# A nanobody on the helical face of a NifU domain

The surface covered by this nanobody was largely helical: a patch of small and hydrophobic side chains, with charged residues along one edge and a tyrosine on a neighbouring helix. It belonged to the NIF system FeS cluster assembly NifU C-terminal domain-containing protein from the Parcubacteria group. All structures and effects on binding described here were computed, so they are plausible estimates and not measurements.

Target sequence: MSSAIESALQEIRPYIAQHLGDIEFVKFEGGTVYVRMLGTCTHCPLSQLTLKAGVEALLKERVEGVENVEAI

Starting nanobody: QVQLVETGGGLVQPGGSLRLSCAASGFTDGILLMGWARQVPGKGLEWVSYIYSNGGIYYQDSVKGRFTISRDNAKSTVYLQMNSLKPEDTAVYYCATLRIDYEKRSLDDSWGQGTQVTVSS

This is the structural model for those sequences.
Amino acid sequence: MSSAIESALQEIRPYIAQHLGDIEFVKFEGGTVYVRMLGTCTHCPLSQLTLKAGVEALLKERVEGVENVEAI
Amino acid sequence: QVQLVETGGGLVQPGGSLRLSCAASGFTDGILLMGWARQVPGKGLEWVSYIYSNGGIYYQDSVKGRFTISRDNAKSTVYLQMNSLKPEDTAVYYCATLRIDYEKRSLDDSWGQGTQVTVSS
């Protein structure tokens, strides 16, 4: 599971880089992928909200069993 | 660019119901999800509910069982049925969509103008 999630994150990084810089996999529990956003766009709350849901949508397309993504 | 127009907000007593509508127009290719976020007074934006392009649905915990999101067959309009409204649901509700642009390798968001929902006796 975790290697599939990390591979999927590697694939989607180009789409999120302009908003966040990078994203790090932390853990997978109960259908939820926990990530740490390593970008510096702390002045873009709308974009951060959108990127959380967008990363979620992109991971769900690529990895079976993913239900949610949460940023920590 | 997707353009989004919300309708259906208003003033309602606690326990009441409202139905929000959001109509999308413009370039809709590559939409990953459509849904609703709200701006609670004095707080930031939070996702309320959204529908993935494949039909999967998200609800935030505080609205599960009270709010229902739906989409028409043409998939250009989404609705949020809000039942058993509470004062803490008072917010500006924004329709939003995320679209992937494979050519530019970007994730594009689009937001409506917002509609006020006020729950007060």
């Amino acid at each position: 599971m975790s290697s599939a999630i990390e591979s999927a994150l590697q694939e989607i990084r180009p789409y999120i880089a302009q908003h966040l810089g990078d994203i790090e996999f932390v853990k997978f529990e109960g259908g939820t992928v926990y990530v740490r956003m390593l970008g510096t766009c702390t002045h873009c709350p709308l974009s951060q909200l959108t990127l959380k849901a967008g990363v979620e949508a992109l991971l769900k397309e690529r990895v079976e069993g993913v239900e949610n993504v949460e940023a920590i | 660019q997707v353009q989004l127009v919300e309708t259906g907000g208003g003033l309602v007593q606690p326990g009441g119901s409202l139905r929000l509508s959001c109509a999308a127009s413009g370039f809709t290719d590559g939409i990953l999800l459509m849904g609703w976020a709200r701006q609670v007074p004095g707080k930031g934006l939070e996702w309320v509910s959204y529908i993935y392009s494949n039909g999967g649905i998200y609800y935030q915990d505080s609205v599960k069982g009270r709010f229902t999101i739906s989409r028409d067959n043409a998939k250009s309009t989404v609705y949020l049925q809000m039942n058993s409204l509470k004062p803490e649901d008072t917010a500006v509700y924004y329709c939003a969509t995320l679209r992937i642009d494979y050519e530019k390798r970007s994730l594009d968001d689009s937001w409506g103008q917002g509609t006020q929902v006020t729950v007060s006796s």

Numbering is sequential along each chain and follows no antibody scheme. Mutations always refer to the binder.

Initially, the binder's Leu33, Trp47, Tyr50 and Leu98 surrounded target Ala53. CDR2 hydrogen-bonded to target Glu56, CDR3 gathered around target Tyr15, and framework residues covered target Leu46 and Leu49. Each variant was compared with the current lead, at first the starting design.

## CDR2 at the charged edge, CDR3 at target Tyr15

Y52D was predicted to be damaging. In CDR2, Tyr52 had hydrogen-bonded to target Glu56 and rested against Glu56, Ala57 and Lys60. The variant could not be placed reliably, but a carboxylate near that glutamate may have been repelled.

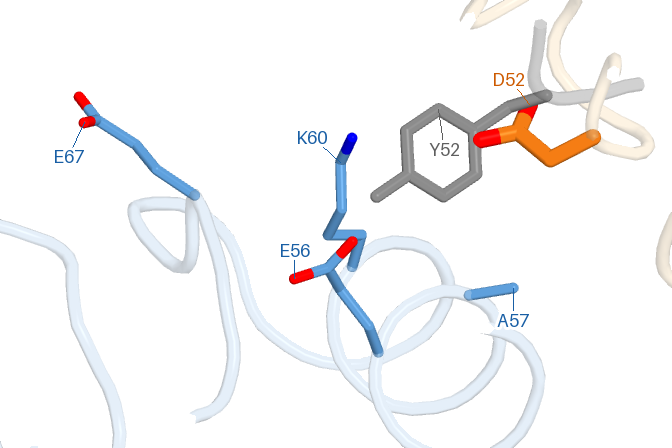
Y52D near target Glu56, Ala57 and Lys60, with the old side chain gray, the new one orange and target residues blue. The close-ups each come from a single predicted structure, whose polar contacts are dashed; the text counts only contacts that most of the models share.

Y52V+L98T+Y102D+S106T was inferior by the score. Besides Tyr52, it replaced three CDR3 residues: Leu98, which lay on target Thr50 and Ala53, Tyr102, which lay on target Tyr15, and the peripheral Ser106. No dependable pose emerged. Loss of hydrophobic surface was a plausible cause, though no single mutation could be blamed.

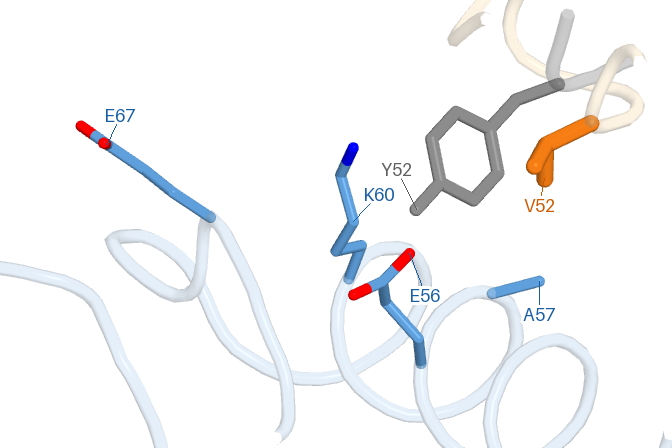
Y52V beside target Glu56, Ala57 and Lys60.

Y52N was predicted to be tolerated, leaving the current lead in place. Asn52 only grazed target Ala53 and Glu56, while binder Leu107 gained contact with target Tyr15. The tyrosine thus seemed dispensable, and because asparagine resembles aspartate in size, the earlier penalty probably came from charge.

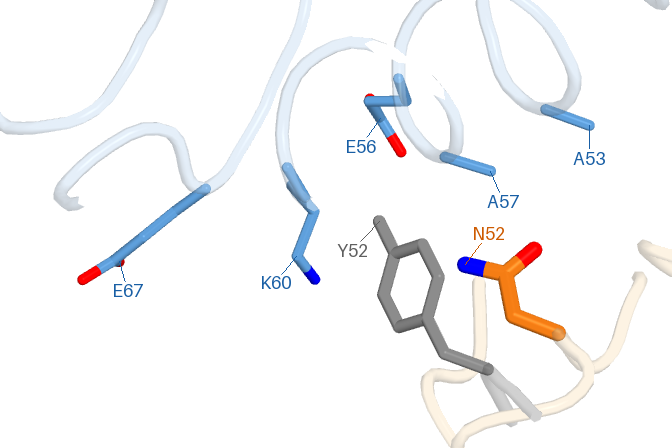
Y52N with target Ala53, Glu56, Ala57 and Lys60.

The predicted effect of R105M, in CDR3, was neutral, and it was not kept. Methionine lay against target Pro14 and Tyr15 as arginine had, and binder Tyr50 gained a hydrogen bond to target Lys52. A long aliphatic chain apparently served those rings with or without a positive tip.

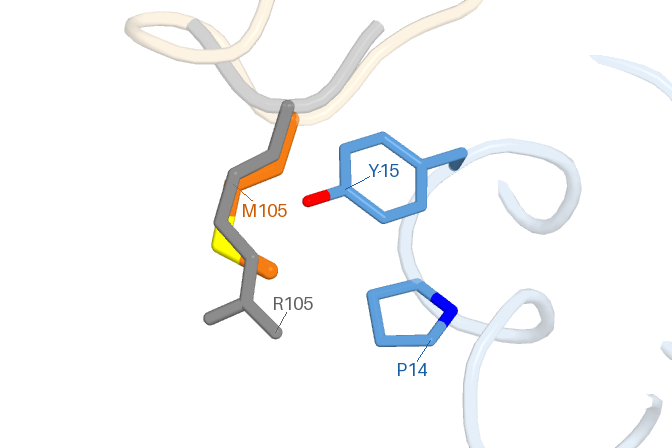
R105M against target Pro14 and Tyr15.

N54D was about level by the score and was also set aside. Neither asparagine nor aspartate at this CDR2 position touched the target consistently, which probably explained the indifference. Elsewhere, binder Trp111 gained contact with target Thr50.

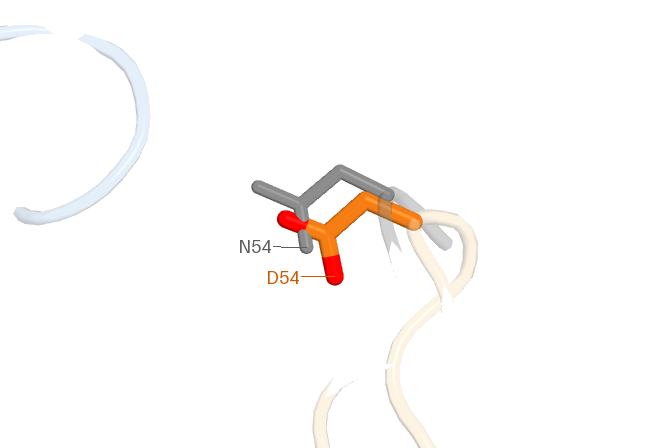
N54D, with no target residue near enough to draw.

Y52I was expected to enhance affinity and became the current lead. The pose shifted, and Ile52 lay against target Lys52 in place of the tyrosine's partners. Binder Leu33 and Tyr50 reached target Leu49, binder Leu32 exchanged target Leu58 for Ala53, and framework Leu45 left target Leu46 and Leu49. The benefit may have come from this reseating as much as from isoleucine's own contact.

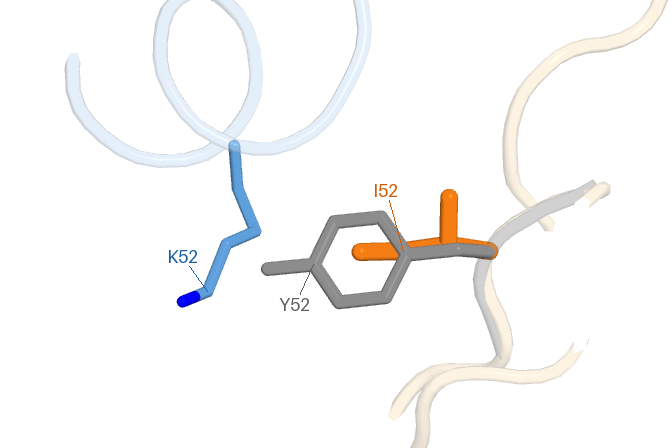
Y52I beside target Lys52, with the old binder laid onto the new pose.

## CDR3 and CDR1 across the helices

For R105K+L107F, the predicted effect was negative. In the shifted pose, binder Arg105 had lain on target Pro14 and Tyr15 and hydrogen-bonded to the backbones of Glu11 and Tyr15, whereas lysine kept only the Tyr15 packing. Binder Phe107 reached further than leucine, adding target Ile16, Thr50 and Leu58, but lacked its backbone hydrogen bonds to target Tyr15 and His19. The lost bonds may have outweighed the extra packing.

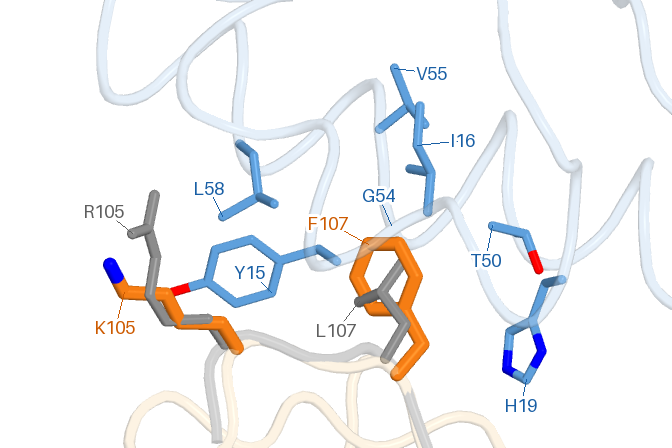
R105K+L107F with target Tyr15, Ile16, His19, Thr50 and Leu58.

R105D was expected to reduce affinity. The arginine's contacts with target Glu11, Pro14 and Tyr15 gave way to an uncertain pose. Short and negative, aspartate could presumably neither donate the side-chain hydrogen bond nor stretch along the rings as methionine had.

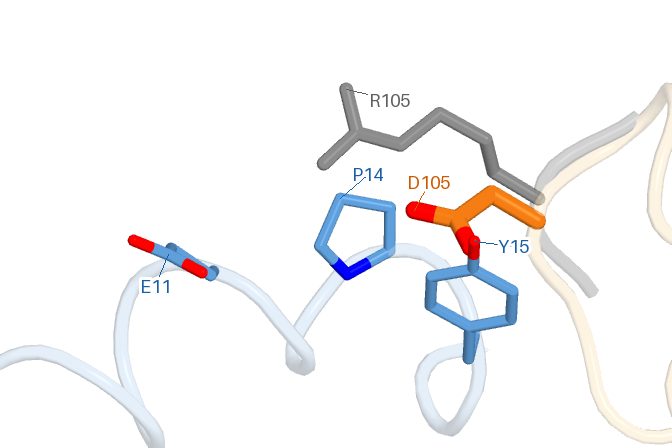
R105D laid onto the earlier design's pose, near target Glu11, Pro14 and Tyr15.

Y102F was inferior by the score. Binder Tyr102 had touched target Tyr15 and hydrogen-bonded to target Glu61. Phenylalanine lacks only the hydroxyl, suggesting that this bond mattered in the current lead, although the variant gave no trustworthy pose to confirm it.

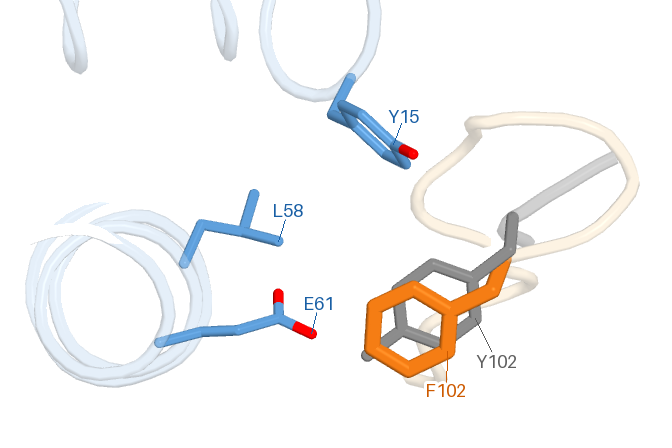
Y102F near target Tyr15, Leu58 and Glu61.

L107G was predicted to be damaging. Glycine retained the backbone bond to target His19 but lost the one to Tyr15, along with leucine's packing against target Tyr15 and Gly54. The binder moved, giving up the contacts that its Leu32, Leu33 and Tyr50 had gained with Y52I. Removing the side chain probably left a gap and loosened the loop.

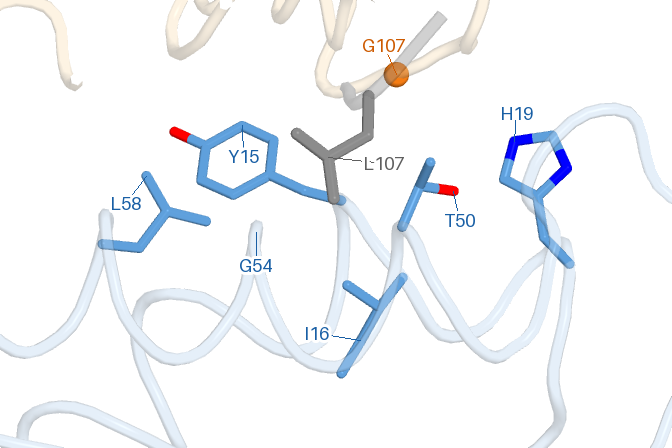
L107G among target Tyr15, His19, Thr50 and Gly54.

L32R+L107F was predicted to be advantageous, and both mutations joined Y52I in the current lead. In CDR1, Arg32 kept leucine's contact with target Ala53, lost Ala57 and formed a salt bridge with target Glu61. Phe107 again traded backbone bonds for broader packing, here on target Tyr15, Thr50, Gly54, Val55 and Leu58. A glycine in a helix leaves a hollow that can suit a ring, but L107F had also appeared in an inferior variant, and neither mutation was tested alone.

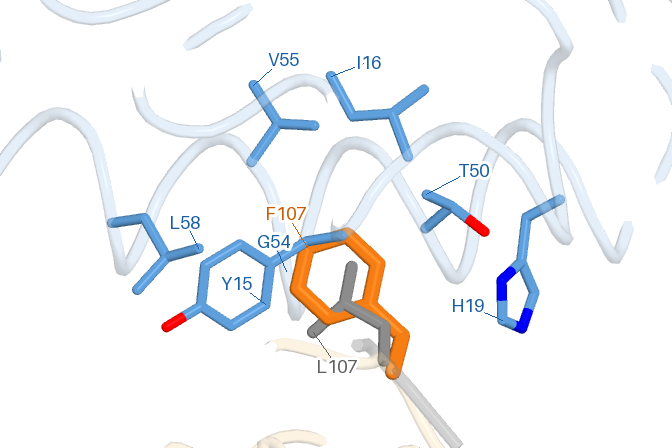
L107F amid target Tyr15, Thr50, Gly54, Val55 and Leu58.

## The central patch and its borders

The predicted effect of I52H was negative. By now binder Ile52 only brushed target Lys52 and Glu56, whereas histidine settled against target Ala57. These contacts did not explain the decline.

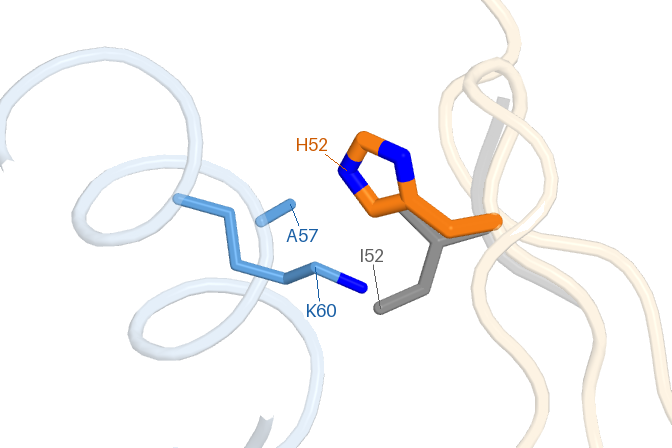
I52H near target Ala57 and Lys60, with the old binder laid onto the new pose.

L33Y+I52E+R105M+S106F was expected to reduce affinity greatly, and its pose was unresolved. Binder Leu33 had fitted against target Leu49 and Ala53, where tyrosine may have been too bulky, and Glu52 risked repulsion from target Glu56. Methionine could not reproduce arginine's bond to the target Glu11 backbone, while Phe106 added bulk where serine had scarcely met the target. Their separate contributions were unknown.

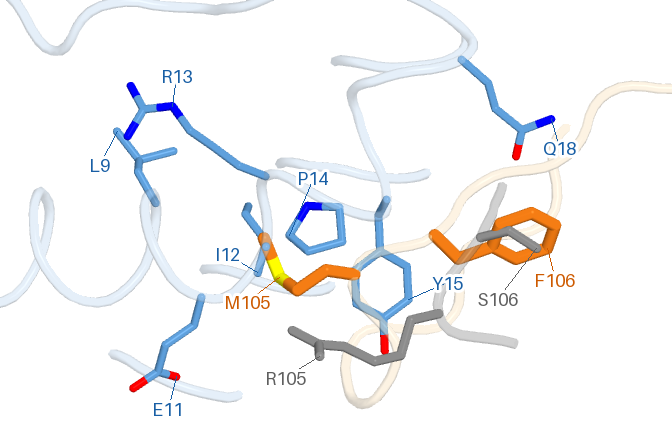
R105M+S106F laid onto the earlier design's pose, near target Glu11, Pro14, Tyr15 and Gln18.

D109M was superior by the score and was carried forward. In CDR3, Asp109 had hydrogen-bonded to target His19 and touched Leu46. Methionine instead lay on target Thr50, and the backbone of binder Lys104 gained a hydrogen bond to target Gln18. Stripping water from a carboxylate is costly, so a nonpolar chain may have suited this mostly hydrophobic region better.

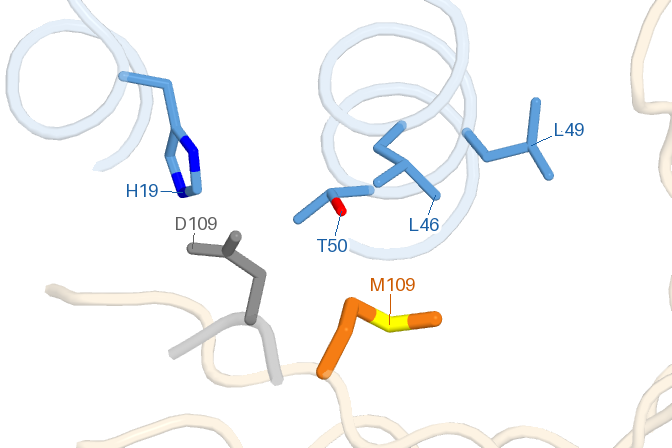
D109M with target His19, Leu46, Leu49 and Thr50.

## The polar rim

R105K was predicted to be tolerated and did not displace the current lead. Lysine preserved arginine's packing on target Pro14 and Tyr15, and its backbone bonded to target Gln18. As with methionine, a long side chain seemed sufficient.

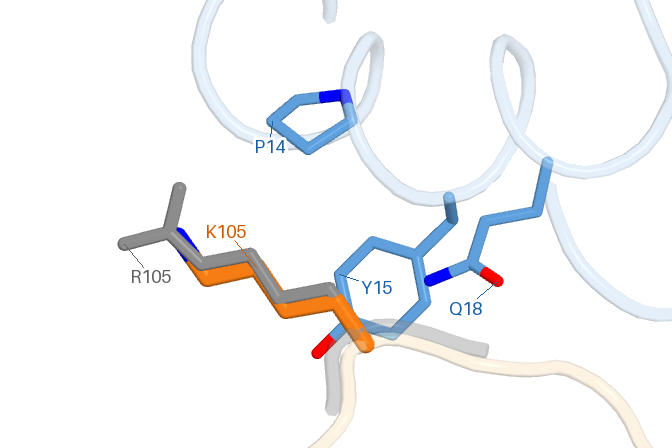
R105K beside target Pro14, Tyr15 and Gln18.

Y102E had a strongly negative predicted effect. Binder Tyr102 had covered target Leu58 and Glu61 and hydrogen-bonded to the latter, while glutamate merely skimmed target Tyr15. Binder Arg32 also lost a bond to the backbone of target Ala57, and binder Tyr58 left target Asn68. In this setting, the acid apparently found no partner to make up for the missing ring.

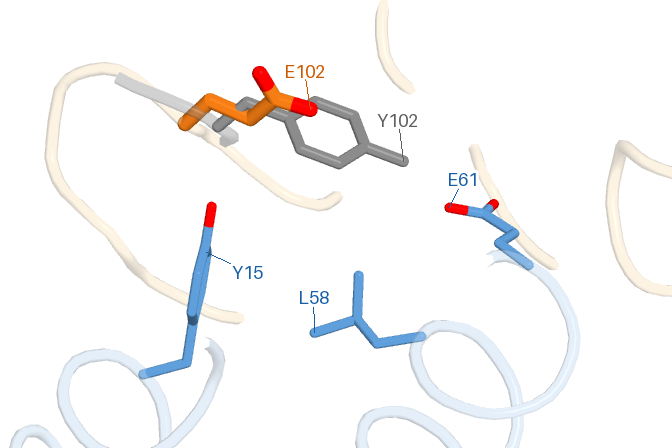
Y102E near target Tyr15, Leu58 and Glu61.

R32F+G56L was far inferior by the score. Phe32 touched target Ala57 but lacked arginine's bond to that backbone and its salt bridge with target Glu61. In CDR2, Gly56 had grazed target Lys60, and leucine found no lasting contact. Binder Tyr50 also lost its bond to target Lys52 and its packing on Glu56. The missing salt bridge was a likely contributor, though the mutations were not separated.

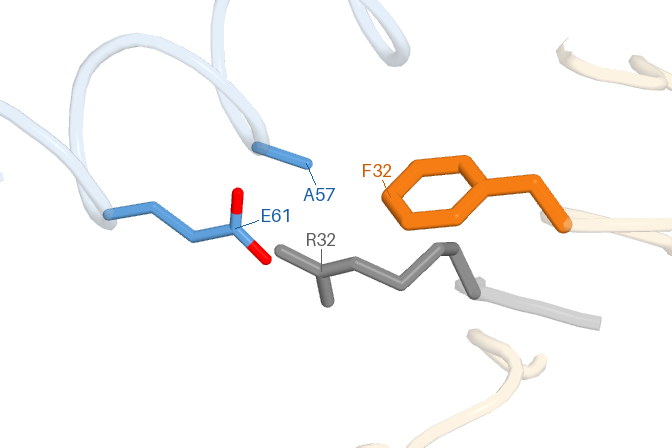
R32F beside target Ala57 and Glu61.

N54D, tried on this current lead, was predicted to be severely damaging. Binder Asn54 had no stable contact, whereas aspartate formed a salt bridge with target Lys60 but also approached the like-charged Glu56. Binder Arg32 lost its bonds to target Ala57 and Glu61, and framework contacts moved toward target Pro45. A once neutral mutation had probably become costly because its charge now came within reach of the target.

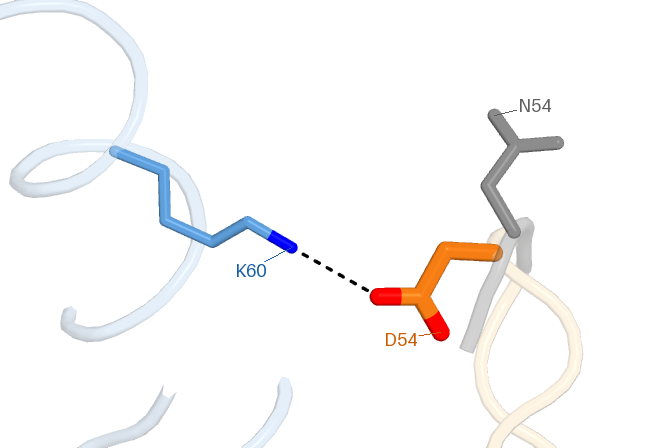
N54D near target Lys60, with the old binder laid onto the new pose.

T28I+I52H+Y102E+R105K was expected to enhance affinity, and all four mutations were kept. His52 retained isoleucine's contacts, by then target Ala57 and Lys60, and added packing and a hydrogen bond with target Glu56. Glu102 sat near the like charge of target Glu61 but formed a salt bridge with target Arg62. Lys105 behaved as it had alone, and position 28 in CDR1 made no steady contact before or after. Binder Leu98 gained target Gly54, while Arg32 lost its bond to target Ala57.

Singly, I52H had been inferior, Y102E far inferior and R105K neutral. The new polar pairings may explain the reversal, but no one mutation could take the credit.

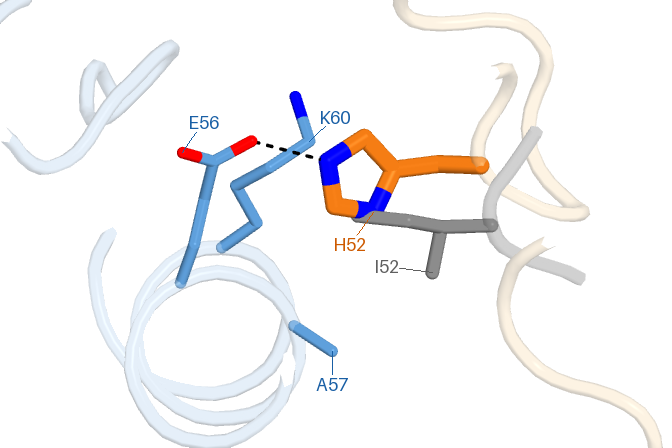
I52H against target Glu56, Ala57 and Lys60.

## The whole interface

The best design overall carried T28I+L32R+Y52H+Y102E+R105K+L107F+D109M. It was far superior to the start by the score, and its interface was predicted with confidence.

Final nanobody: QVQLVETGGGLVQPGGSLRLSCAASGFIDGIRLMGWARQVPGKGLEWVSYIHSNGGIYYQDSVKGRFTISRDNAKSTVYLQMNSLKPEDTAVYYCATLRIDEEKKSFDMSWGQGTQVTVSS

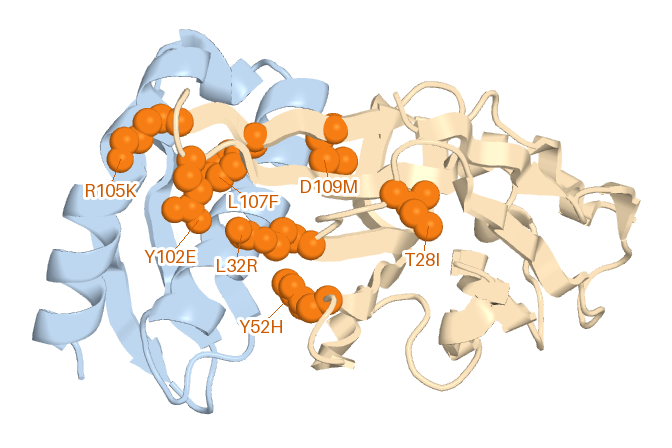
The final complex, with the target pale blue, the binder pale orange and side chains that differ from the start as orange spheres.

The predictions favored a hydrophobic centre. Binder Leu33, Trp47 and Leu98 covered target Ala53, while framework Leu45 and Trp111 lay on target Leu49. In CDR3, the preference was for a large nonpolar residue at 107 over target Gly54, methionine over aspartate at 109, and a long side chain at 105 along target Pro14 and Tyr15.

At the rim, they favored matched polar partners: arginine at binder position 32 facing target Glu61, and either tyrosine at 102 bonding to that glutamate or, only in combination, glutamate reaching target Arg62. Binder position 52 did well with isoleucine, and with histidine only alongside other mutations.

They disfavored aspartate at binder positions 52 and 105, aspartate at 54 once it could approach target Glu56, glycine at 107, and phenylalanine or glutamate as a lone change at 102. Several of these preferences depended on the rest of the binder, so a mutation judged in one design needed judging again in the next.